The target is a thioredoxin-like fold domain-containing protein from a hydrothermal vent metagenome.

Target sequence: MRVNIQLILGKQTTQSQATQNIWQSTCDDMALSLQVASTENEDGQLLVETLALRTLPALVVDSRVIAVGHPDKISATKILQSLKEKN

Starting antibody Fv, with heavy and light chains each numbered sequentially: VH: EVQLVESGGGLVQPGGSLRLSCAASGFIFDLYFFHWVRQAPGKGLEWVASIHDLFDKTSYADSVKGRFTISADTSKNTAYLQMNSLRAEDTAVYYCARAPYYSGDFQLADGENNNYWGQGTLVTVSS VL: DIQMTQSPSSLSASVGDRVTITCRASQSIGSYLAWYQQKPGKAPKLLIYSATSLQSGVPSRFSGSRSGTDFTLTISSLQPEDFATYYCQQSYRGTLTFGQGTKVEIK

Predicted structure:
Amino acid sequence: MRVNIQLILGKQTTQSQATQNIWQSTCDDMALSLQVASTENEDGQLLVETLALRTLPALVVDSRVIAVGHPDKISATKILQSLKEKN
Amino acid sequence: EVQLVESGGGLVQPGGSLRLSCAASGFIFDLYFFHWVRQAPGKGLEWVASIHDLFDKTSYADSVKGRFTISADTSKNTAYLQMNSLRAEDTAVYYCARAPYYSGDFQLADGENNNYWGQGTLVTVSS
Amino acid sequence: DIQMTQSPSSLSASVGDRVTITCRASQSIGSYLAWYQQKPGKAPKLLIYSATSLQSGVPSRFSGSRSGTDFTLTISSLQPEDFATYYCQQSYRGTLTFGQGTKVEIK
Repeated sequence: MRVNIQLILGKQTTQSQATQNIWQSTCDDMALSLQVASTENEDGQLLVETLALRTLPALVVDSRVIAVGHPDKISATKILQSLKEKN
Repeated sequence: EVQLVESGGGLVQPGGSLRLSCAASGFIFDLYFFHWVRQAPGKGLEWVASIHDLFDKTSYADSVKGRFTISADTSKNTAYLQMNSLRAEDTAVYYCARAPYYSGDFQLADGENNNYWGQGTLVTVSS
Repeated sequence: DIQMTQSPSSLSASVGDRVTITCRASQSIGSYLAWYQQKPGKAPKLLIYSATSLQSGVPSRFSGSRSGTDFTLTISSLQPEDFATYYCQQSYRGTLTFGQGTKVEIK
């Protein structure tokens, strides 16, 4: 089953990179594709506006905001596993 | 539209049991805490129990520990409160409420941190 | 356990008055405090979350503030629809506790 998973980042910082690595690693472990955008580019700015995002970084699955902020790997895994099993 | 619908209230004798249900719709069930909060007639709000099923978090007020059990069935988008050994002081309207989950720098479901409440179900414990 | 001491228990005020309701936590709870409005026969409605953040759809005459373990709900200009009972609620570290409530009566 294919899900559309997007991570929208704000400014690039050490913390935002660490969060990207956690979501990317979690997606890789589960053979899921992750799309990444940043508000430093027009694509990320458009996504913030279109999805009415209030807090970044944001994980979006099938156009729904699932999580914001900076999870650990265990939390990210539980979230994506739950969503994958329900689809 | 977000909805929480409580059911299962009724009249029960002291020492009896009831199971309350909170049917959820319009949002992703797994992302939220669910709370049971009760209000005795003419009294204030009293928290009863909480669950976040995805992260295996449960908690209970001291007044109900050992007698009440909160649970969830995510396949049915429903939270439950099993109430055993009921007492007259358990008489109340029981509300189900959802709330955001927070952990440090991390929040599930970036809503505006909205709590939503159902309309409540009445439990009367009387002879 | 964390106790929330809410005051006053009741108050009477006129339309247009500034109303202040306070809660004190028995220990530090950070900003994990919410304010609710409840009208007779209805479920509570969230007004303020995280001590100071206004919930969407709530009129701007409502505001919250924090000083240490003291929390305040202010209604800057009381309206007829603000007749209700108000509760504070802490949610620090997985427990919840409500204040005893403040009944606001309109003269």

All structures and binding outcomes described here are computed predictions, not measurements.

The first mutant carries heavy F106A and is a far poorer predicted binder than the starting antibody, which remains the working design. In CDR-H3, the phenylalanine ring lies against target A67, H70, P71 and I79, bridging a strand, a loop and a helix. With alanine there, the complex cannot be modelled reliably. The ring is probably an anchor that a methyl group is too small to replace.

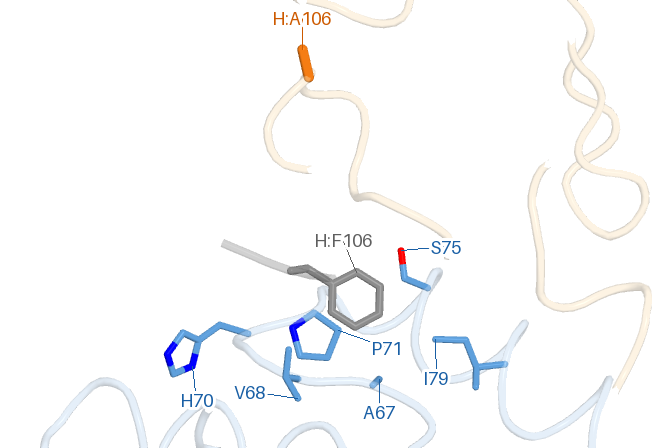
Heavy F106A, laid onto the earlier pose near target A67, H70, P71 and I79, with the old side chain gray, the new one orange and target residues blue. Dashes in these pictures mark polar contacts in a single prediction; the text follows the consensus of the predictions, so the two can differ.

Heavy L31I/L108T leaves predicted affinity essentially unchanged and is not kept. In CDR-H1, isoleucine rests on target I66 as leucine does. In CDR-H3, threonine gives up the leucine's packing against target I79 and only grazes I66, A67 and I79. Elsewhere, heavy D110 and light Y49 gain hydrogen bonds to target R54, and heavy D30 settles against target K86, which may offset the looser fit.

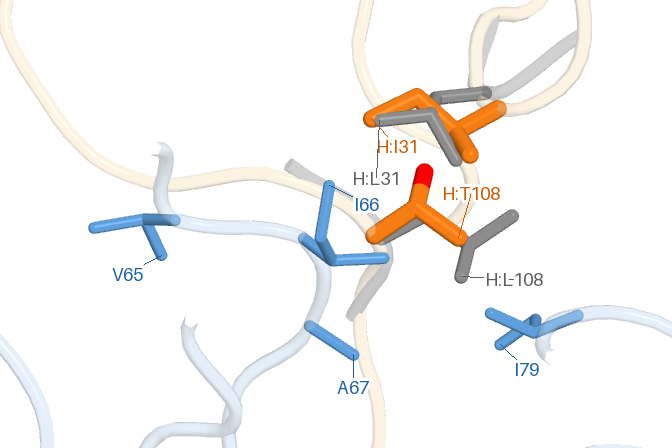
Heavy L31I/L108T with target V65, I66, A67 and I79.

With heavy I28V/L108F, predicted affinity falls steeply, and the working design stands. Valine shortens a CDR-H1 side chain that leans on target R64, while phenylalanine puts a rigid ring where leucine meets target I79. No dependable pose emerges, so lost contact at one site cannot be told from crowding at the other.

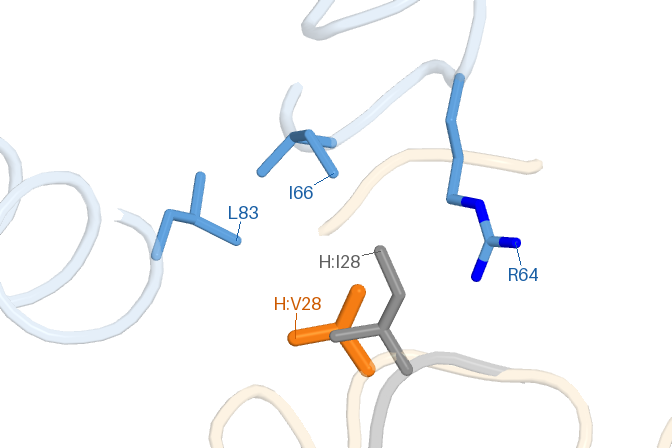
Heavy I28V with target R64, I66 and L83.

The mutant with heavy L54F/F55W is a much poorer predicted binder and is set aside. The original CDR-H2 residues both lie on K78 and I79 of the target helix, and heavy F55 also reaches target S75. Both changes keep the hydrophobic character but add bulk. The binding mode becomes uncertain, perhaps because the enlarged pair no longer fits the helix.

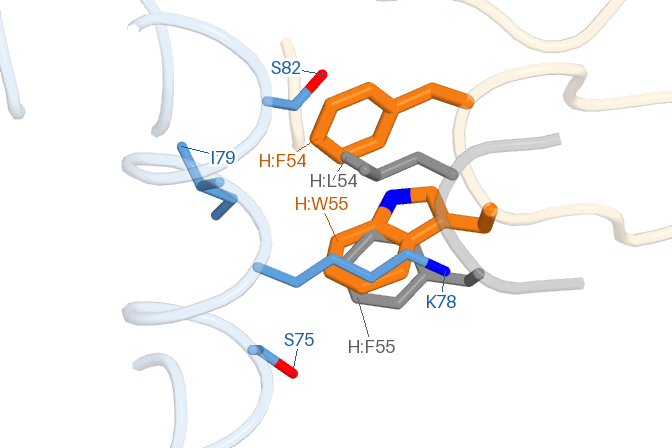
Heavy L54F/F55W with target S75, K78, I79 and S82.

Predicted affinity falls with heavy D110I, which is also dropped. This CDR-H3 aspartate sits against target V65 and V68, seemingly good company for isoleucine, yet the new side chain finds no stable contact and the antibody shifts. Heavy I28, L31 and P100 gain packing, but heavy D105 loses its hydrogen bonds to target Q15 and H70, and heavy T74 its bond to target K86. The aspartate may help hold the loop in position.

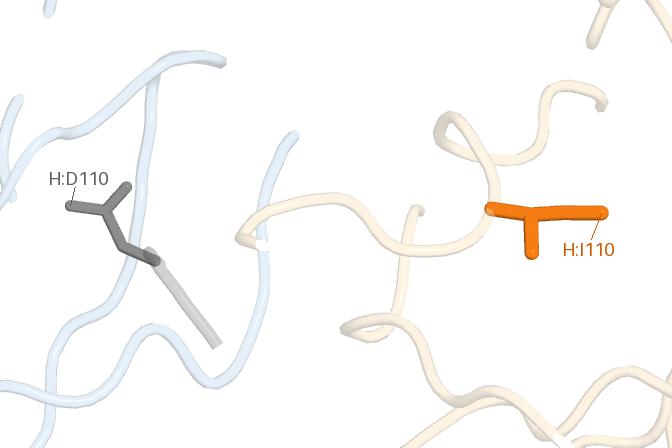
Heavy D110I, with the old binder laid onto the new pose and no target residue close enough to be drawn.

Heavy L31F/A109L gives a better predicted binder and becomes the working design. Heavy F31 keeps the contact with target I66 and extends to L83 on the helix. Heavy L109 preserves the alanine's backbone hydrogen bond to target I66 and adds side-chain packing on V65. Around them, heavy L54 gains a backbone hydrogen bond to target K78, heavy D105 rearranges its bonds to target H70, and the bonds to target Q15 and from heavy T74 are lost. Covering more nonpolar surface probably explains the gain, though this mutant cannot divide the credit between the two changes.

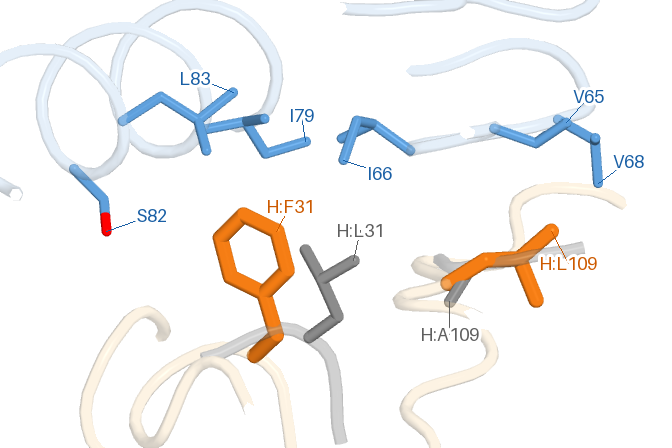
Heavy L31F/A109L with target V65, I66, V68, I79, S82 and L83.

Predicted affinity rises with heavy L109W, and the change is carried forward. Tryptophan retains the backbone bond to target I66, spreads across both V65 and V68, and donates a hydrogen bond to the V65 backbone. This face of the target strand evidently has room for a broad aromatic ring.

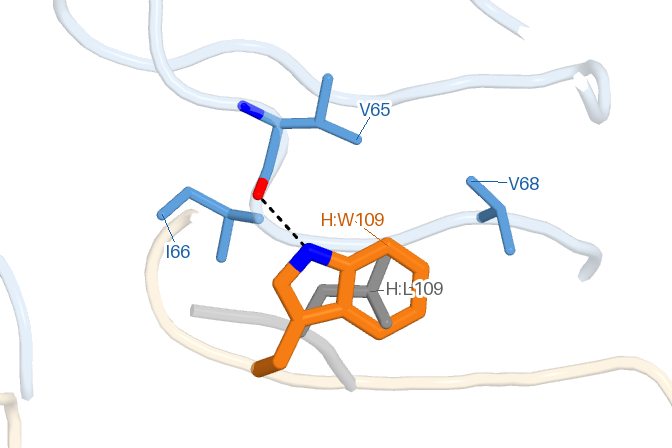
Heavy L109W with target V65, I66 and V68.

Heavy D30F makes a far poorer predicted binder, leaving the working design as it is. The CDR-H1 aspartate accepts a hydrogen bond from target S82. Phenylalanine lies against S82 and L83 but cannot make that bond. The likely lesson is that a serine hydroxyl needs a polar partner more than a hydrophobic cover.

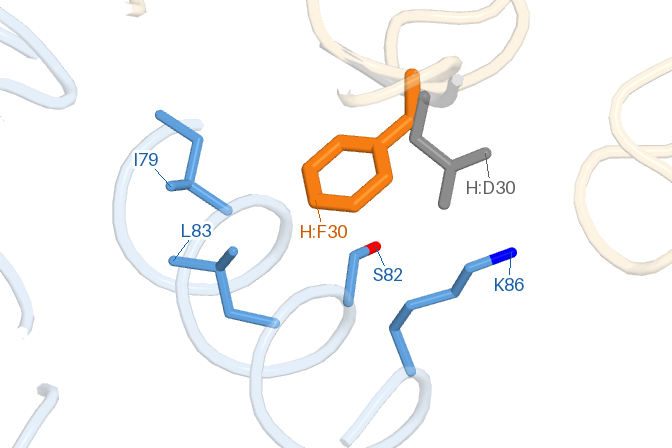
Heavy D30F with target I79, S82, L83 and K86.

For heavy F31A/F55M, predicted affinity drops sharply, and neither change is retained. In the working design, heavy F31 spans target I66, I79 and L83, while heavy F55 covers target S75, K78 and I79. Alanine removes one ring, and methionine trades the other for a flexible chain. No trustworthy pose remains, plausibly because the packing around target I79 is thinned from two sides.

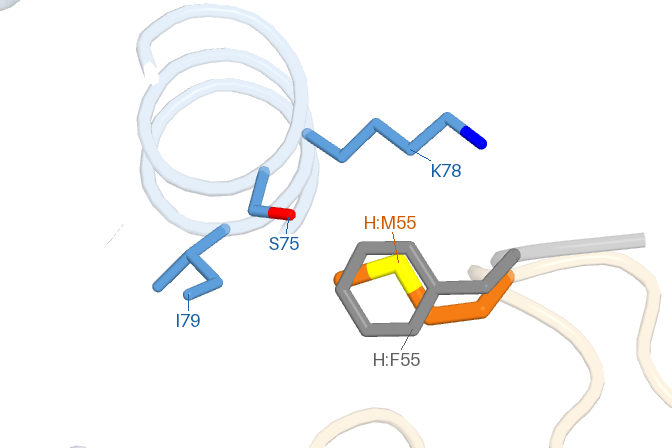
Heavy F55M with target S75, K78 and I79.

The heavy I28R/F55Q mutant is a much poorer predicted binder and is discarded. Heavy I28 by now only brushes target R64, S82, L83 and K86, and arginine would bring positive charge near two basic residues. Glutamine would replace the ring on the target helix with a polar amide. Either could be costly, and the complex is too uncertain to show which.

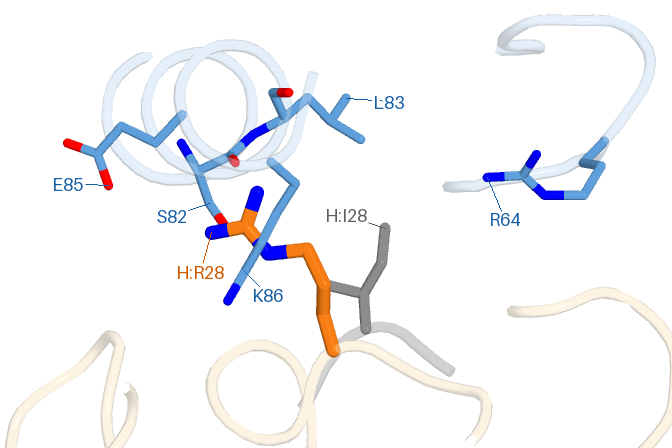
Heavy I28R, laid onto the earlier pose, with target R64, S82, L83, E85 and K86.

With heavy L54I, predicted affinity falls a long way, so leucine stays. Isoleucine keeps the backbone hydrogen bond and the packing at target K78 but loses touch with I79, and a regained bond from heavy T74 to target K86 does not compensate. The two side chains are isomers, which points to shape: branching closer to the backbone seems to deny isoleucine the leucine's reach.

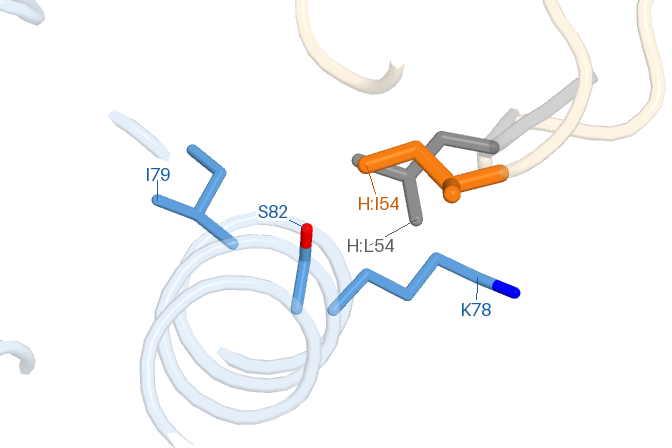
Heavy L54I with target K78, I79 and S82.

Heavy D30N/W109Y is a better predicted binder and takes over as the working design. Asparagine maintains the hydrogen bond to target S82, suggesting that the charge is dispensable. Tyrosine keeps the packing on target V65 and the backbone bond to I66, but gives up the tryptophan's contact with V68 and its bond to V65. Nearby, heavy D105 now pairs backbone to backbone with target H70 in place of some earlier contacts there, and heavy F106 moves from target A67 toward G69 and S75. The loop may be better seated, but the contacts do not clearly explain the gain or assign it to either change.

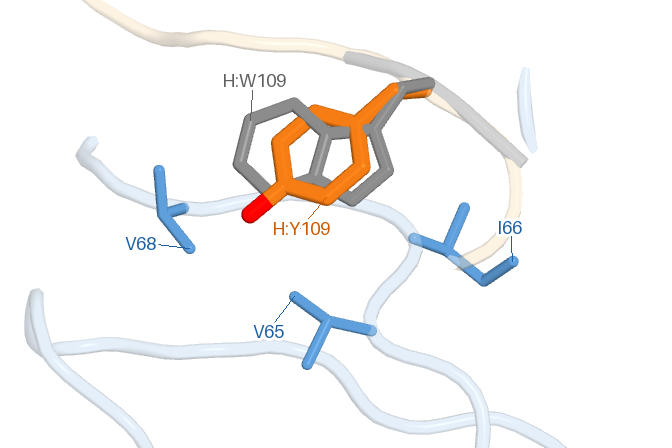
Heavy W109Y with target V65, I66 and V68.

Predicted affinity falls heavily with heavy F31Y/L108Y, and the pair is not adopted. Heavy Y31 still meets target I66 but loses I79 and L83, while heavy Y108 contacts target I66 and I79 just as leucine does. Heavy D105 trades its backbone pairing with target H70 for other contacts with that residue, and heavy F106 leaves target G69. Added hydroxyls and bulk may fit poorly in this nonpolar patch, though neither tyrosine is tested alone.

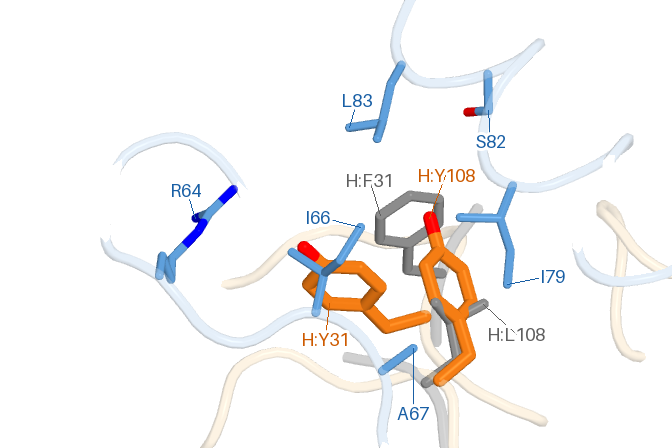
Heavy F31Y/L108Y with target R64, I66, A67, I79, S82 and L83.

Heavy L108R/G111N yields a far poorer predicted binder, and the working design is unchanged. Arginine puts a charge where leucine lies on target I66 and I79. Asparagine replaces a CDR-H3 glycine whose backbone bonds to that of target V65. With no credible pose to inspect, a buried charge and a strained backbone both remain possible causes.

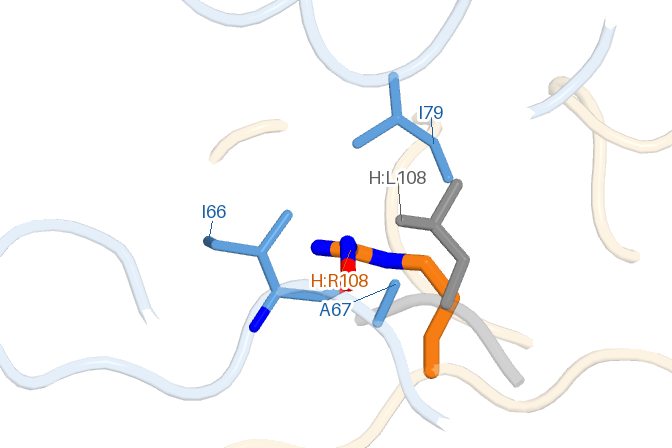
Heavy L108R with target I66, A67 and I79.

On changing heavy Y109A, predicted affinity falls markedly, so tyrosine is retained. The backbone bond to target I66 survives, but the packing on V65 disappears. Heavy F31 also loses target I79, heavy D105 loses its backbone pairing with target H70, and heavy F106 slips from target G69 back to A67. This single change supports the idea that a large side chain here both covers V65 and steadies the surrounding interface.

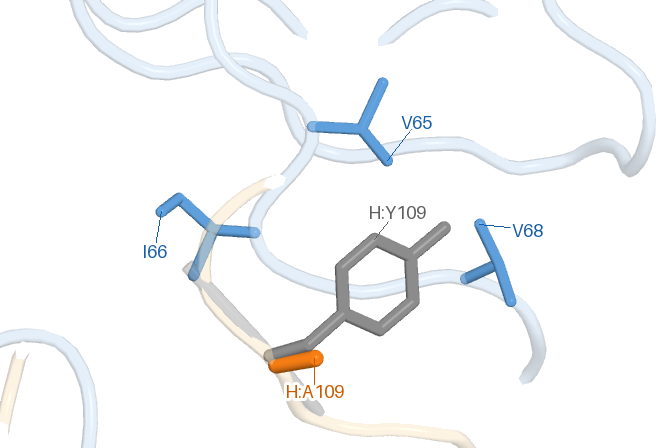
Heavy Y109A with target V65, I66 and V68.

The best design overall differs from the start by heavy D30N/L31F/A109Y. It is a far better predicted binder, and its interface is modelled with confidence.

Final sequence: VH: EVQLVESGGGLVQPGGSLRLSCAASGFIFNFYFFHWVRQAPGKGLEWVASIHDLFDKTSYADSVKGRFTISADTSKNTAYLQMNSLRAEDTAVYYCARAPYYSGDFQLYDGENNNYWGQGTLVTVSS VL: DIQMTQSPSSLSASVGDRVTITCRASQSIGSYLAWYQQKPGKAPKLLIYSATSLQSGVPSRFSGSRSGTDFTLTISSLQPEDFATYYCQQSYRGTLTFGQGTKVEIK

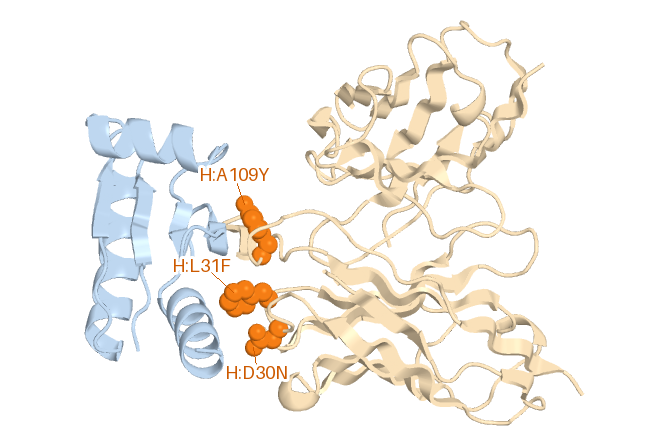
The whole final complex, with the target pale blue, the binder pale orange and the side chains that differ from the start as orange spheres.

The predictions favor a heavy chain that pairs with the target's strand and covers the nonpolar surface between that strand and the helix. In CDR-H3, heavy D105, Q107, Y109 and G111 bond backbone to backbone with target H70, V68, I66 and V65, respectively. This frame is best served by phenylalanine at heavy 106 against target H70 and P71, an aromatic ring at heavy 109 over target V65, and aspartate at heavy 110, which ends up in a salt bridge with target R64. Around target I79, the favored set is heavy F31, L54, F55 and L108, and target S82 calls for a small hydrogen-bonding partner such as asparagine or aspartate at heavy 30.

The predictions argue against alanine at heavy 106 or 109, phenylalanine at heavy 30, and isoleucine at heavy 54 or 110. On the weaker evidence of paired changes, they also discourage aromatic or charged residues at heavy 108, alanine or tyrosine at heavy 31, and replacing heavy F55.